Mutations in a minibinder against a Xenorhabdus TetR family regulator

Target, a TetR family transcriptional regulator from Xenorhabdus thuongxuanensis (possibly a single domain): MKQAKTAKVAIELLMYDSAKRLAQPDKPSGCMLITATMNGSKQIEEVYHNVQEKRQNYQAILLKRMQQGIDDGDIAPDAPIHAMVDFYITVINGLTIQACDGANLDRLNQVIFNAIQAWPIFNGSIAH

Starting binder, an 82-residue minibinder: SKRELIAVLESFADEIARDGDDPDFDIDDKIRRSSRAMYAAAAGNMEFSTMVNLIVNSVPPDITPQEYREDLLFLARVVRQA

The predicted pose of the binder on its target:
């Protein structure tokens, strides 16, 4: 995250790296995610709670990187960085579901490409 | 299977304990290789595959090797109880 030139590049790398992990050829096909989360065992619930704590850290890490972008001047000082973080985390979570439904890497990358097109809107490059 | 998944989790945790402080240690490569092995070991078991998927997709940016090792050991403990 910190090593990227800009916050935009940091988010791009994160999303594309996530897609590579999600599209691994050894991933089991089928119904794994939605059915299990609806009626999970005690063990699934324990893992889920652990994951929720880590997701809060994930949001904090991204928000810190967006603030660094403001400090460095690659993000406008009035950019809605909380909304930006919420949007890109939502996209990353959605990549997980698409991969579970059988999307290959090319389809995941297309979603990421489209999500990146929102960046100028947040940073005022297109709208204002 | 249960035994295979535990073996994979603990084998990678041991590799990280041994090598994780090396300046050349590539945590991203380790995550990729370990996640592939975990999915393969969990194949055919929806509960284990769900647990693996939750852990793999929760790995934060900039995770340290020791933090990732803790995730692997946590999952091994939970799988033993299942």
């Amino acid at each position: 995250m910190k090593q990227a030139k800009t916050a935009k590049v940091a988010i791009e790398l994160l999303m594309y790296d996530s897609a590579k992990r999600l599209a691994q050829p050894d991933k089991p096909s089928g119904c794994m995610l939605i059915t299990a989360t609806m009626n999970g065992s005690k063990q699934i619930e324990e893992v889920y709670h652990n994951v929720q704590e880590k997701r809060q850290n994930y949001q904090a890490i991204l928000l810190k990187r967006m603030q660094q972008g403001i400090d460095d001047g690659d993000i406008a000082p009035d950019a809605p960085i909380h909304a930006m973080v919420d949007f890109y985390i939502t996209v990353i979570n959605g990549l997980t579901i698409q991969a579970c439904d059988g999307a290959n890497l090319d389809r995941l990358n297309q979603v990421i490409f489209n999500a990146i097109q929102a960046w100028p809107i947040f940073n005022g490059s297109i709208a204002h | 299977s249960k035994r295979e998944l535990i073996a994979v989790l603990e084998s990678f945790a041991d590799e990280i304990a041994r090598d994780g402080d090396d300046p050349d240690f590539d945590i991203d490569d380790k995550i990729r290789r370990s996640s592939r092995a975990m999915y393969a070991a969990a194949a055919g078991n929806m509960e284990f595959s769900t647990m693996v998927n939750l852990i793999v997709n929760s790995v934060p940016p900039d995770i340290t090797p020791q933090e990732y090792r803790e995730d692997l050991l946590f999952l091994a403990r939970v799988v033993r109880q299942a």

All structures and binding outcomes described here were computed, and none was checked by experiment.

In the starting model, binder helices 3 and 4 lay against the helical stretch of the target from Q43 to K54. Binder M51, L54, I55, F74 and V78 gathered around target V47, while binder E47 hydrogen-bonded to target S41 and binder D71 formed a salt bridge with target K54. Binder Y39 rested on target loop residues K27 and P28, and the binder loop bearing P61 and D62 reached target M1. Each variant was made from the running best and compared with it.

1. The first mutation was N to W at position 57, in binder helix 3, where the asparagine only grazed target R21 and L22. It appeared to improve predicted binding, and the variant became the running best. W57 packed against target L22, K27, T96, A99 and C100, and the binder shifted on the target. Binder D28 gained a salt bridge with target R21, and binder P60 hydrogen-bonded to R21 through its backbone and packed on target Y58, while binder P61 left its earlier partners. The large indole ring probably filled a mostly nonpolar patch that asparagine could not reach, although the new pose may also have contributed.

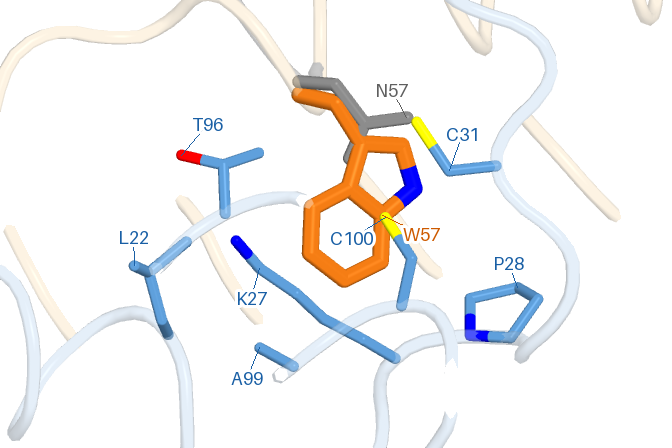
N to W at binder position 57 near target L22, K27, T96, A99 and C100, with the old binder laid onto the new pose, the old side chain gray, the new one orange and target residues blue. Here and below, any dashes link polar atoms that lie close in one sampled model; the text follows the consensus of the predictions, so the two can differ.

2. This variant combined M to R at position 51 with D to E at position 62. Binder M51, in helix 3, packed against target Q43, I44 and V47, and loop residue D62 hydrogen-bonded to target Y58 and the backbone of target M1. The model estimated that the pair greatly diminished binding, and both were discarded. No reliable bound arrangement emerged, so the new contacts were unknown. Placing a charge against I44 and V47 was a plausible cause, but neither mutation was tested alone.

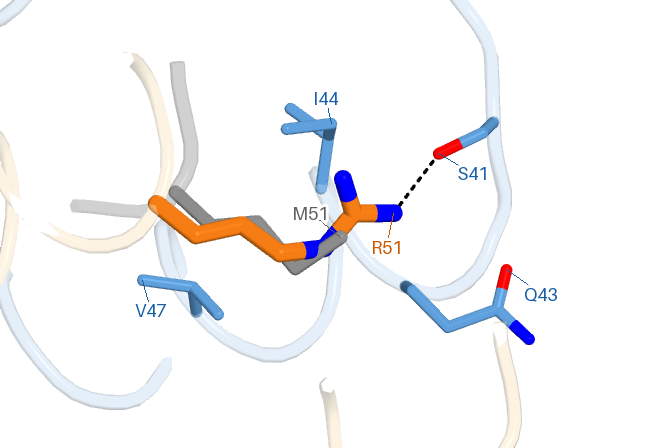
M to R at binder position 51, with target S41, Q43, I44 and V47.

3. N to T at position 53 replaced a binder helix 3 residue that lightly touched target G30 and C31. With this mutation, the complex was expected to be about as stable as before, and the running best stood. T53 brushed target P28 and M32 instead, and a salt bridge between binder R77 and target E46 disappeared. Exchanging one marginal contact for another apparently mattered little.

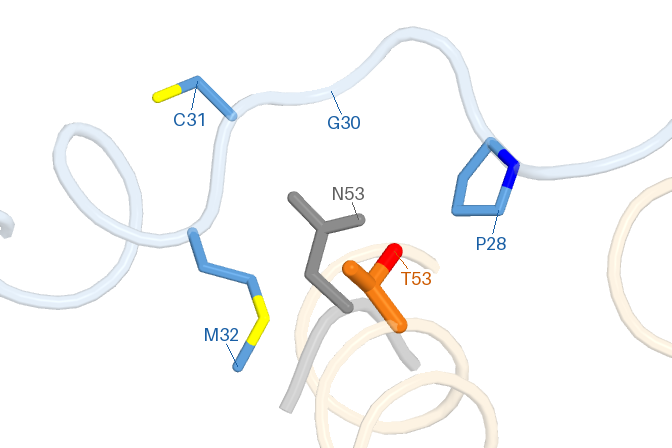
N to T at binder position 53, with target P28, G30, C31 and M32.

4. Q to R at position 81 altered the end of binder helix 4, where the glutamine made slight contact with target Q43 and E46. Checked in silico, it looked like an even trade and was not kept. R81 formed a salt bridge with target E46, but binder R77 lost its own bridge to that residue. One arginine seemed simply to have replaced another.

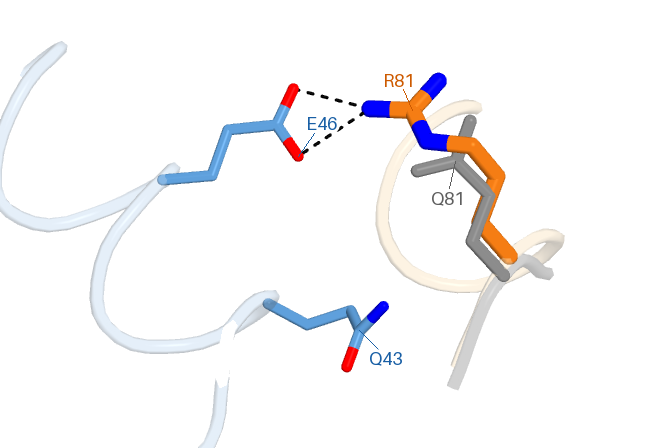
Q to R at binder position 81, with target Q43 and E46.

5. A to P at position 82 changed the binder's last residue, which packed against target Q43. Predicted affinity stayed about the same, and the alanine was retained. P82 made no lasting contact with the target, and the bridge from binder R77 to target E46 was lost. New hydrogen bonds, from the backbone of binder V78 to target Q43 and from binder Q81 to target E46, may have compensated.

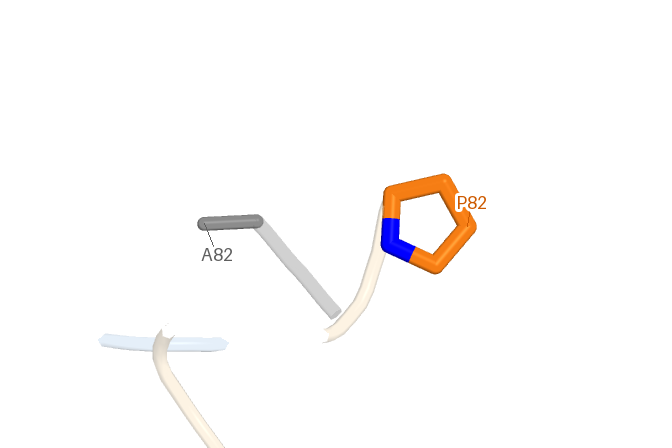
A to P at binder position 82, with the old binder laid onto the new pose and no target residue close enough to draw.

6. Y to F at position 39 was paired with P to A at position 61. Binder Y39, in helix 2, rested on target P28, while loop residue P61 packed against target L14, D17 and S18 and hydrogen-bonded through its backbone to target R21. Together the mutations appeared to improve binding in the model, and both entered the running best. F39 still lay on P28, A61 kept the proline's partners except L14, and binder N53 gained packing on target M32. These small differences did not clearly explain the gain, which could not be assigned to either mutation.

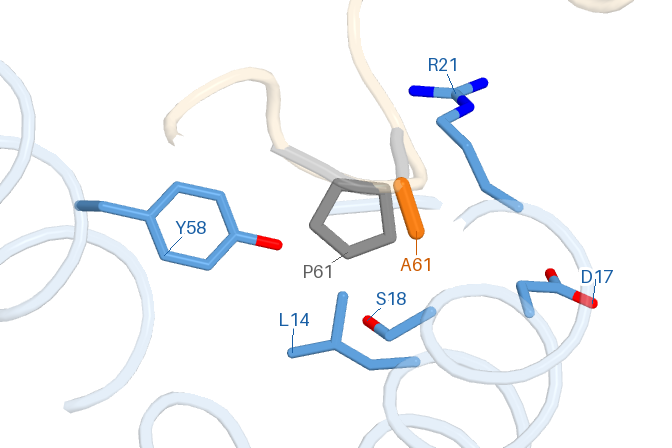
P to A at binder position 61, with target L14, D17, S18, R21 and Y58.

7. D to Q at position 62 replaced the binder loop aspartate that packed on target Y58 and hydrogen-bonded to it and to the backbone of target M1. The model estimated that this boosted binding, and the variant became the running best. Q62 packed against target M1, K2 and L14 and formed hydrogen bonds with target D17 and the K2 backbone. Glutamine is longer than aspartate and its neutral amide can donate hydrogen bonds, which probably suited a position beside the acidic D17.

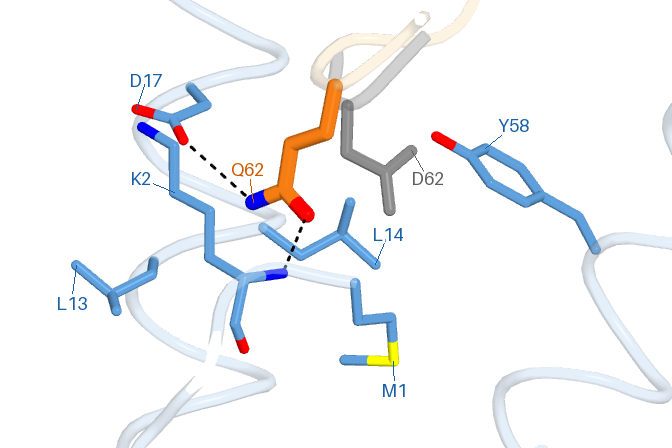
D to Q at binder position 62, with target M1, K2, L14, D17 and Y58.

8. A to Q at position 61 was combined with A to L at position 82. Binder A61 lay against target D17 and S18, its backbone bonded to target R21, and binder A82 touched target Q43. The complex was predicted to be far less stable with these mutations, and neither was kept. Q61 preserved the alanine's contacts and added target L14, L82 still packed on Q43, and binder R32 gained contact with target Q24. However, binder Q62 lost its hold on target K2 and L14. The larger residue at 61 may have displaced its neighbor, although a contribution from L82 could not be excluded.

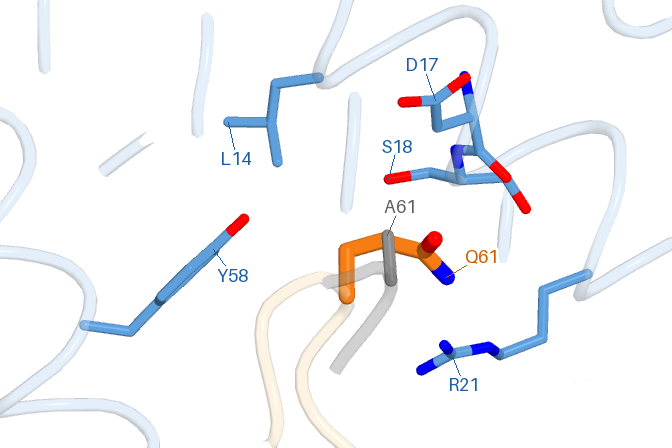
A to Q at binder position 61, with target L14, D17, S18, R21 and Y58.

9. N to S at position 53 shortened a binder side chain that now skimmed target G30, C31, M32 and T35. In silico the mutation made no real difference, and it was set aside. S53 had no persistent target contact, suggesting that the asparagine's light contacts had added little.

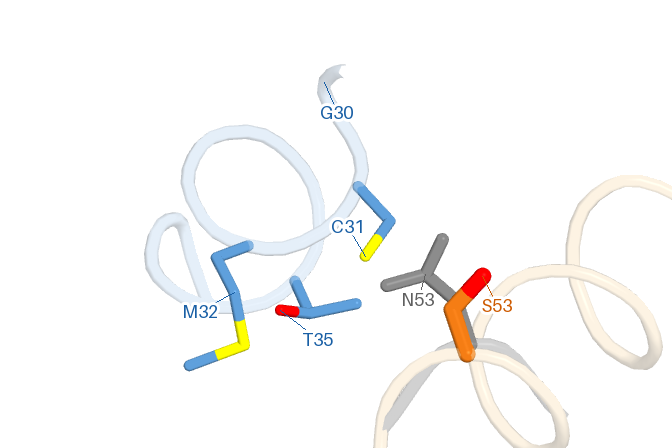
N to S at binder position 53, with target G30, C31, M32 and T35.

10. I to L at position 31 accompanied N to S at position 53. Binder I31, in helix 2, packed against target R21, and N53 lay loosely beside the target's G30 to T35 stretch. Predicted affinity was essentially unchanged, so the running best remained. L31 also packed on R21, and S53 only grazed target M32. Leucine and isoleucine, alike in size and hydrophobicity, probably served equally well against the arginine.

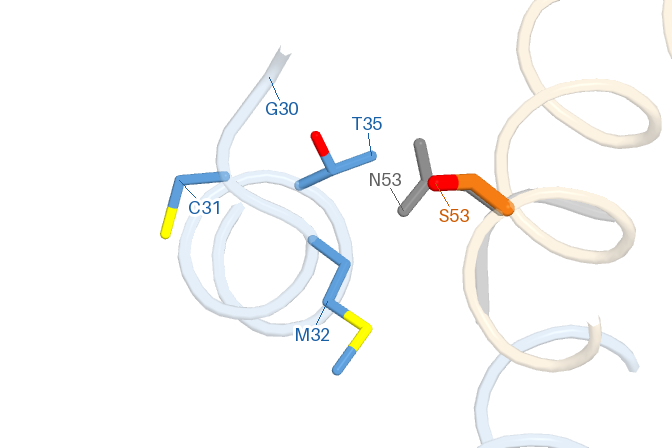
N to S at binder position 53, with target G30, C31, M32 and T35.

11. M to R at position 46 introduced a charge in binder helix 3, where the methionine just reached target M38. It appeared to have no effect on modelled binding and was not carried forward. R46 made no regular contact with the target, while binder L54 gained packing on target M32. The position was probably too peripheral for its charge to matter.

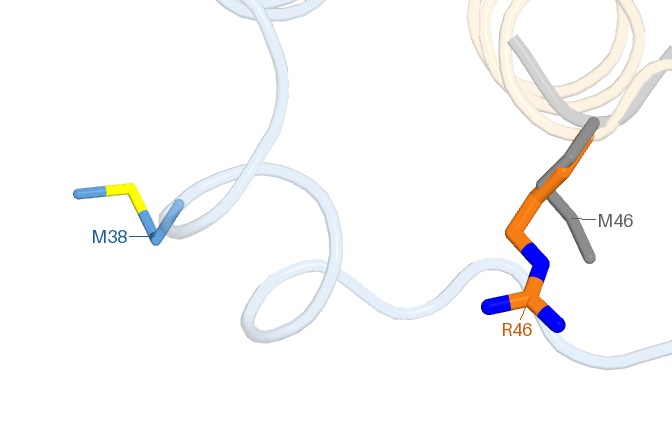
M to R at binder position 46, with target M38.

12. T to I at position 50 was tested with N to S at position 53, both in binder helix 3. T50 packed against target I44, and N53 made its glancing contacts around target M32. The model estimated that the pair left binding about the same, and neither was adopted. I50 kept I44 and reached M32, on which S53 also packed. Elsewhere, binder V59 replaced binder I31 against target R21. The contacts did not show why the added nonpolar packing brought no gain.

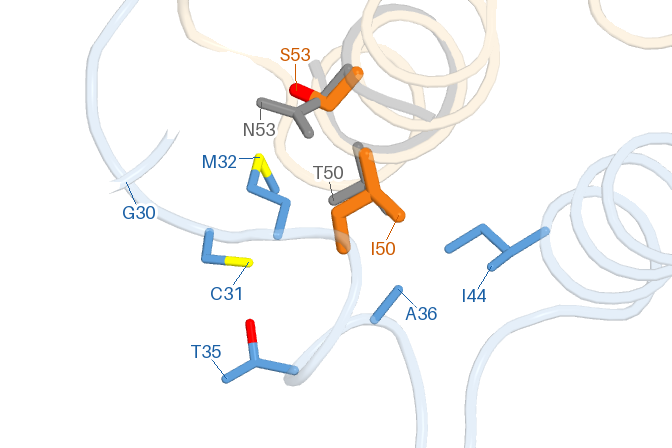
T to I at binder position 50 and N to S at position 53, with target M32, T35, A36 and I44.

13. S to G at position 1 changed the binder's first residue, which had no sustained contact with the target. The complex was expected to be about as stable with glycine, and the serine stayed. G1 likewise remained off the interface, which probably explained the result.

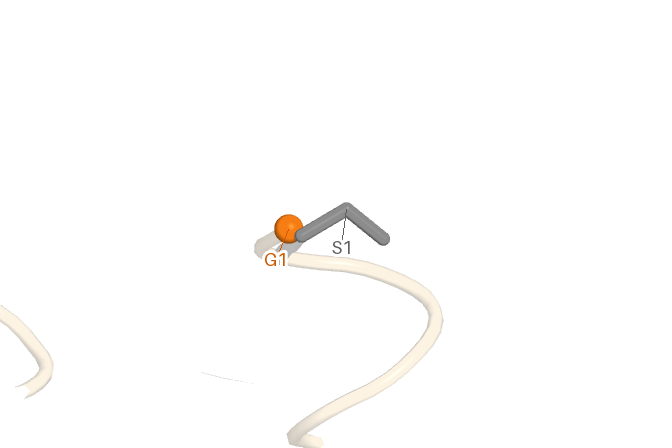
S to G at binder position 1, with no target residue close enough to draw.

14. I to L at position 31 was combined with M to R at position 46. Binder I31 rested on target R21, and binder M46 brushed target M38. Checked in silico, the pair looked neutral and was not kept. L31 maintained the R21 contact, R46 found no steady partner, and the backbone of binder Q81 lost its hydrogen bond to target Q43. Both mutations thus seemed tolerated, as in the earlier variants containing them.

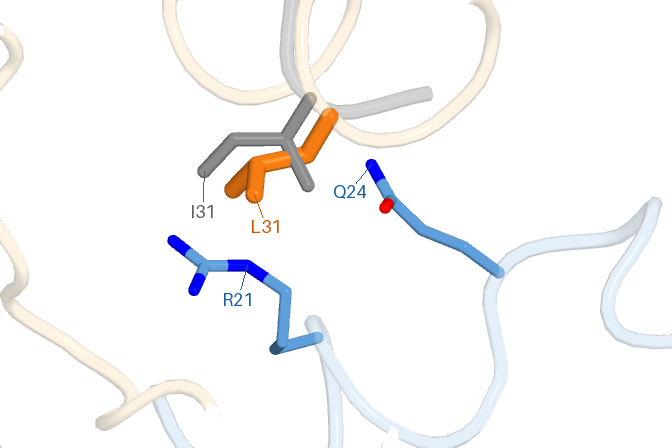
I to L at binder position 31, with target R21 and Q24.

15. M to Y at position 51 put an aromatic ring where the binder's methionine packed against target Q43, I44 and V47. Predicted affinity went down, and M51 was retained. Y51 touched the same residues, and binder N53 gained a hydrogen bond to the backbone of target G30. However, binder E47 lost its contacts with target S41 and I44, and binder V78 no longer packed on target E46. The rigid, bulkier ring probably fitted less well than flexible methionine and disturbed the surrounding interface.

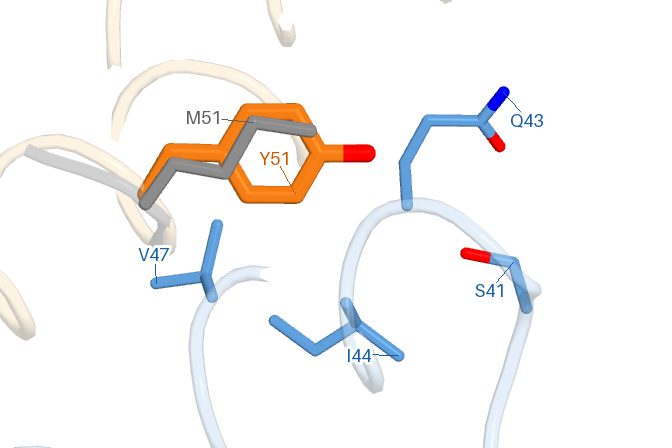
M to Y at binder position 51, with target S41, Q43, I44 and V47.

16. E to K at position 47 was paired with Q to T at position 62. Binder E47, in helix 3, hydrogen-bonded to target S41 and packed on target I44, while binder Q62 engaged target M1, K2, L14 and D17. The mutations appeared to impair predicted binding, and both were rejected. K47 stayed on I44 but hydrogen-bonded to target Q43 in place of S41. T62 only skimmed target M1, L14, R21 and Y58, and the backbone of binder A61 lost its bond to R21. Threonine was probably too short to replace glutamine, but the charge reversal at 47 may have shared in the loss.

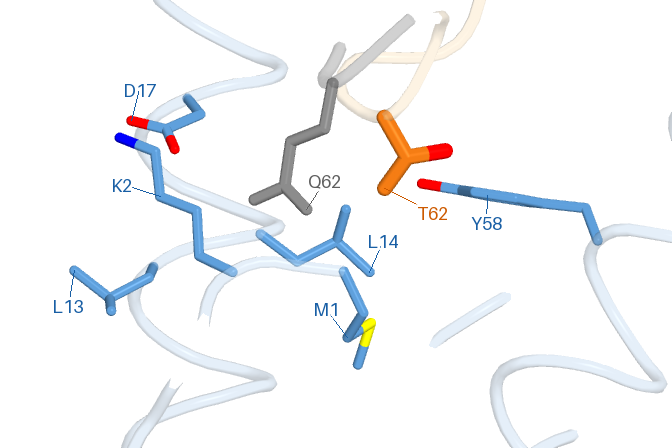
Q to T at binder position 62, with target M1, K2, L14, D17 and Y58.

The best design overall was variant 7, which carried N to W at position 57, Y to F at position 39, P to A at position 61 and D to Q at position 62. Its interface was modelled with confidence, and it was predicted to bind far better than the starting design.

Final binder: SKRELIAVLESFADEIARDGDDPDFDIDDKIRRSSRAMFAAAAGNMEFSTMVNLIVWSVPAQITPQEYREDLLFLARVVRQA

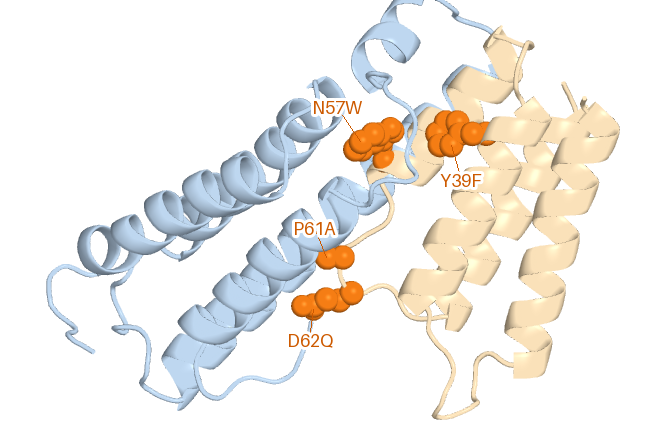
The whole final complex, with the target pale blue, the binder pale orange and the side chains that differ from the start shown as orange spheres.

For this target, the predictions favored a large aromatic residue at binder position 57, against target L22, K27, A99 and C100, and a long, neutral hydrogen-bonding residue at 62, reaching target D17 and the K2 backbone. Tryptophan and glutamine each improved predicted binding as single mutations. Alanine at 61 and phenylalanine at 39, on target P28, were favored as a pair. Around target V47, the best model kept a nonpolar cluster of binder M51, L54, I55, F74 and V78, with methionine preferred to tyrosine at 51. Polar contacts surrounded these patches: binder D28 and the backbone at 60 and 61 met target R21, binder R32 and R36 met target D26, binder E47 met target S41, and binder D71 met target K54.

The predictions argued against tyrosine at 51 and, less firmly because they were tested only in pairs, against arginine at 51 with glutamate at 62, glutamine at 61 with leucine at 82, and lysine at 47 with threonine at 62. Binder positions 1, 31, 46, 50, 53 and 81 tolerated the substitutions tried, as did 82 with proline, but offered no predicted gain.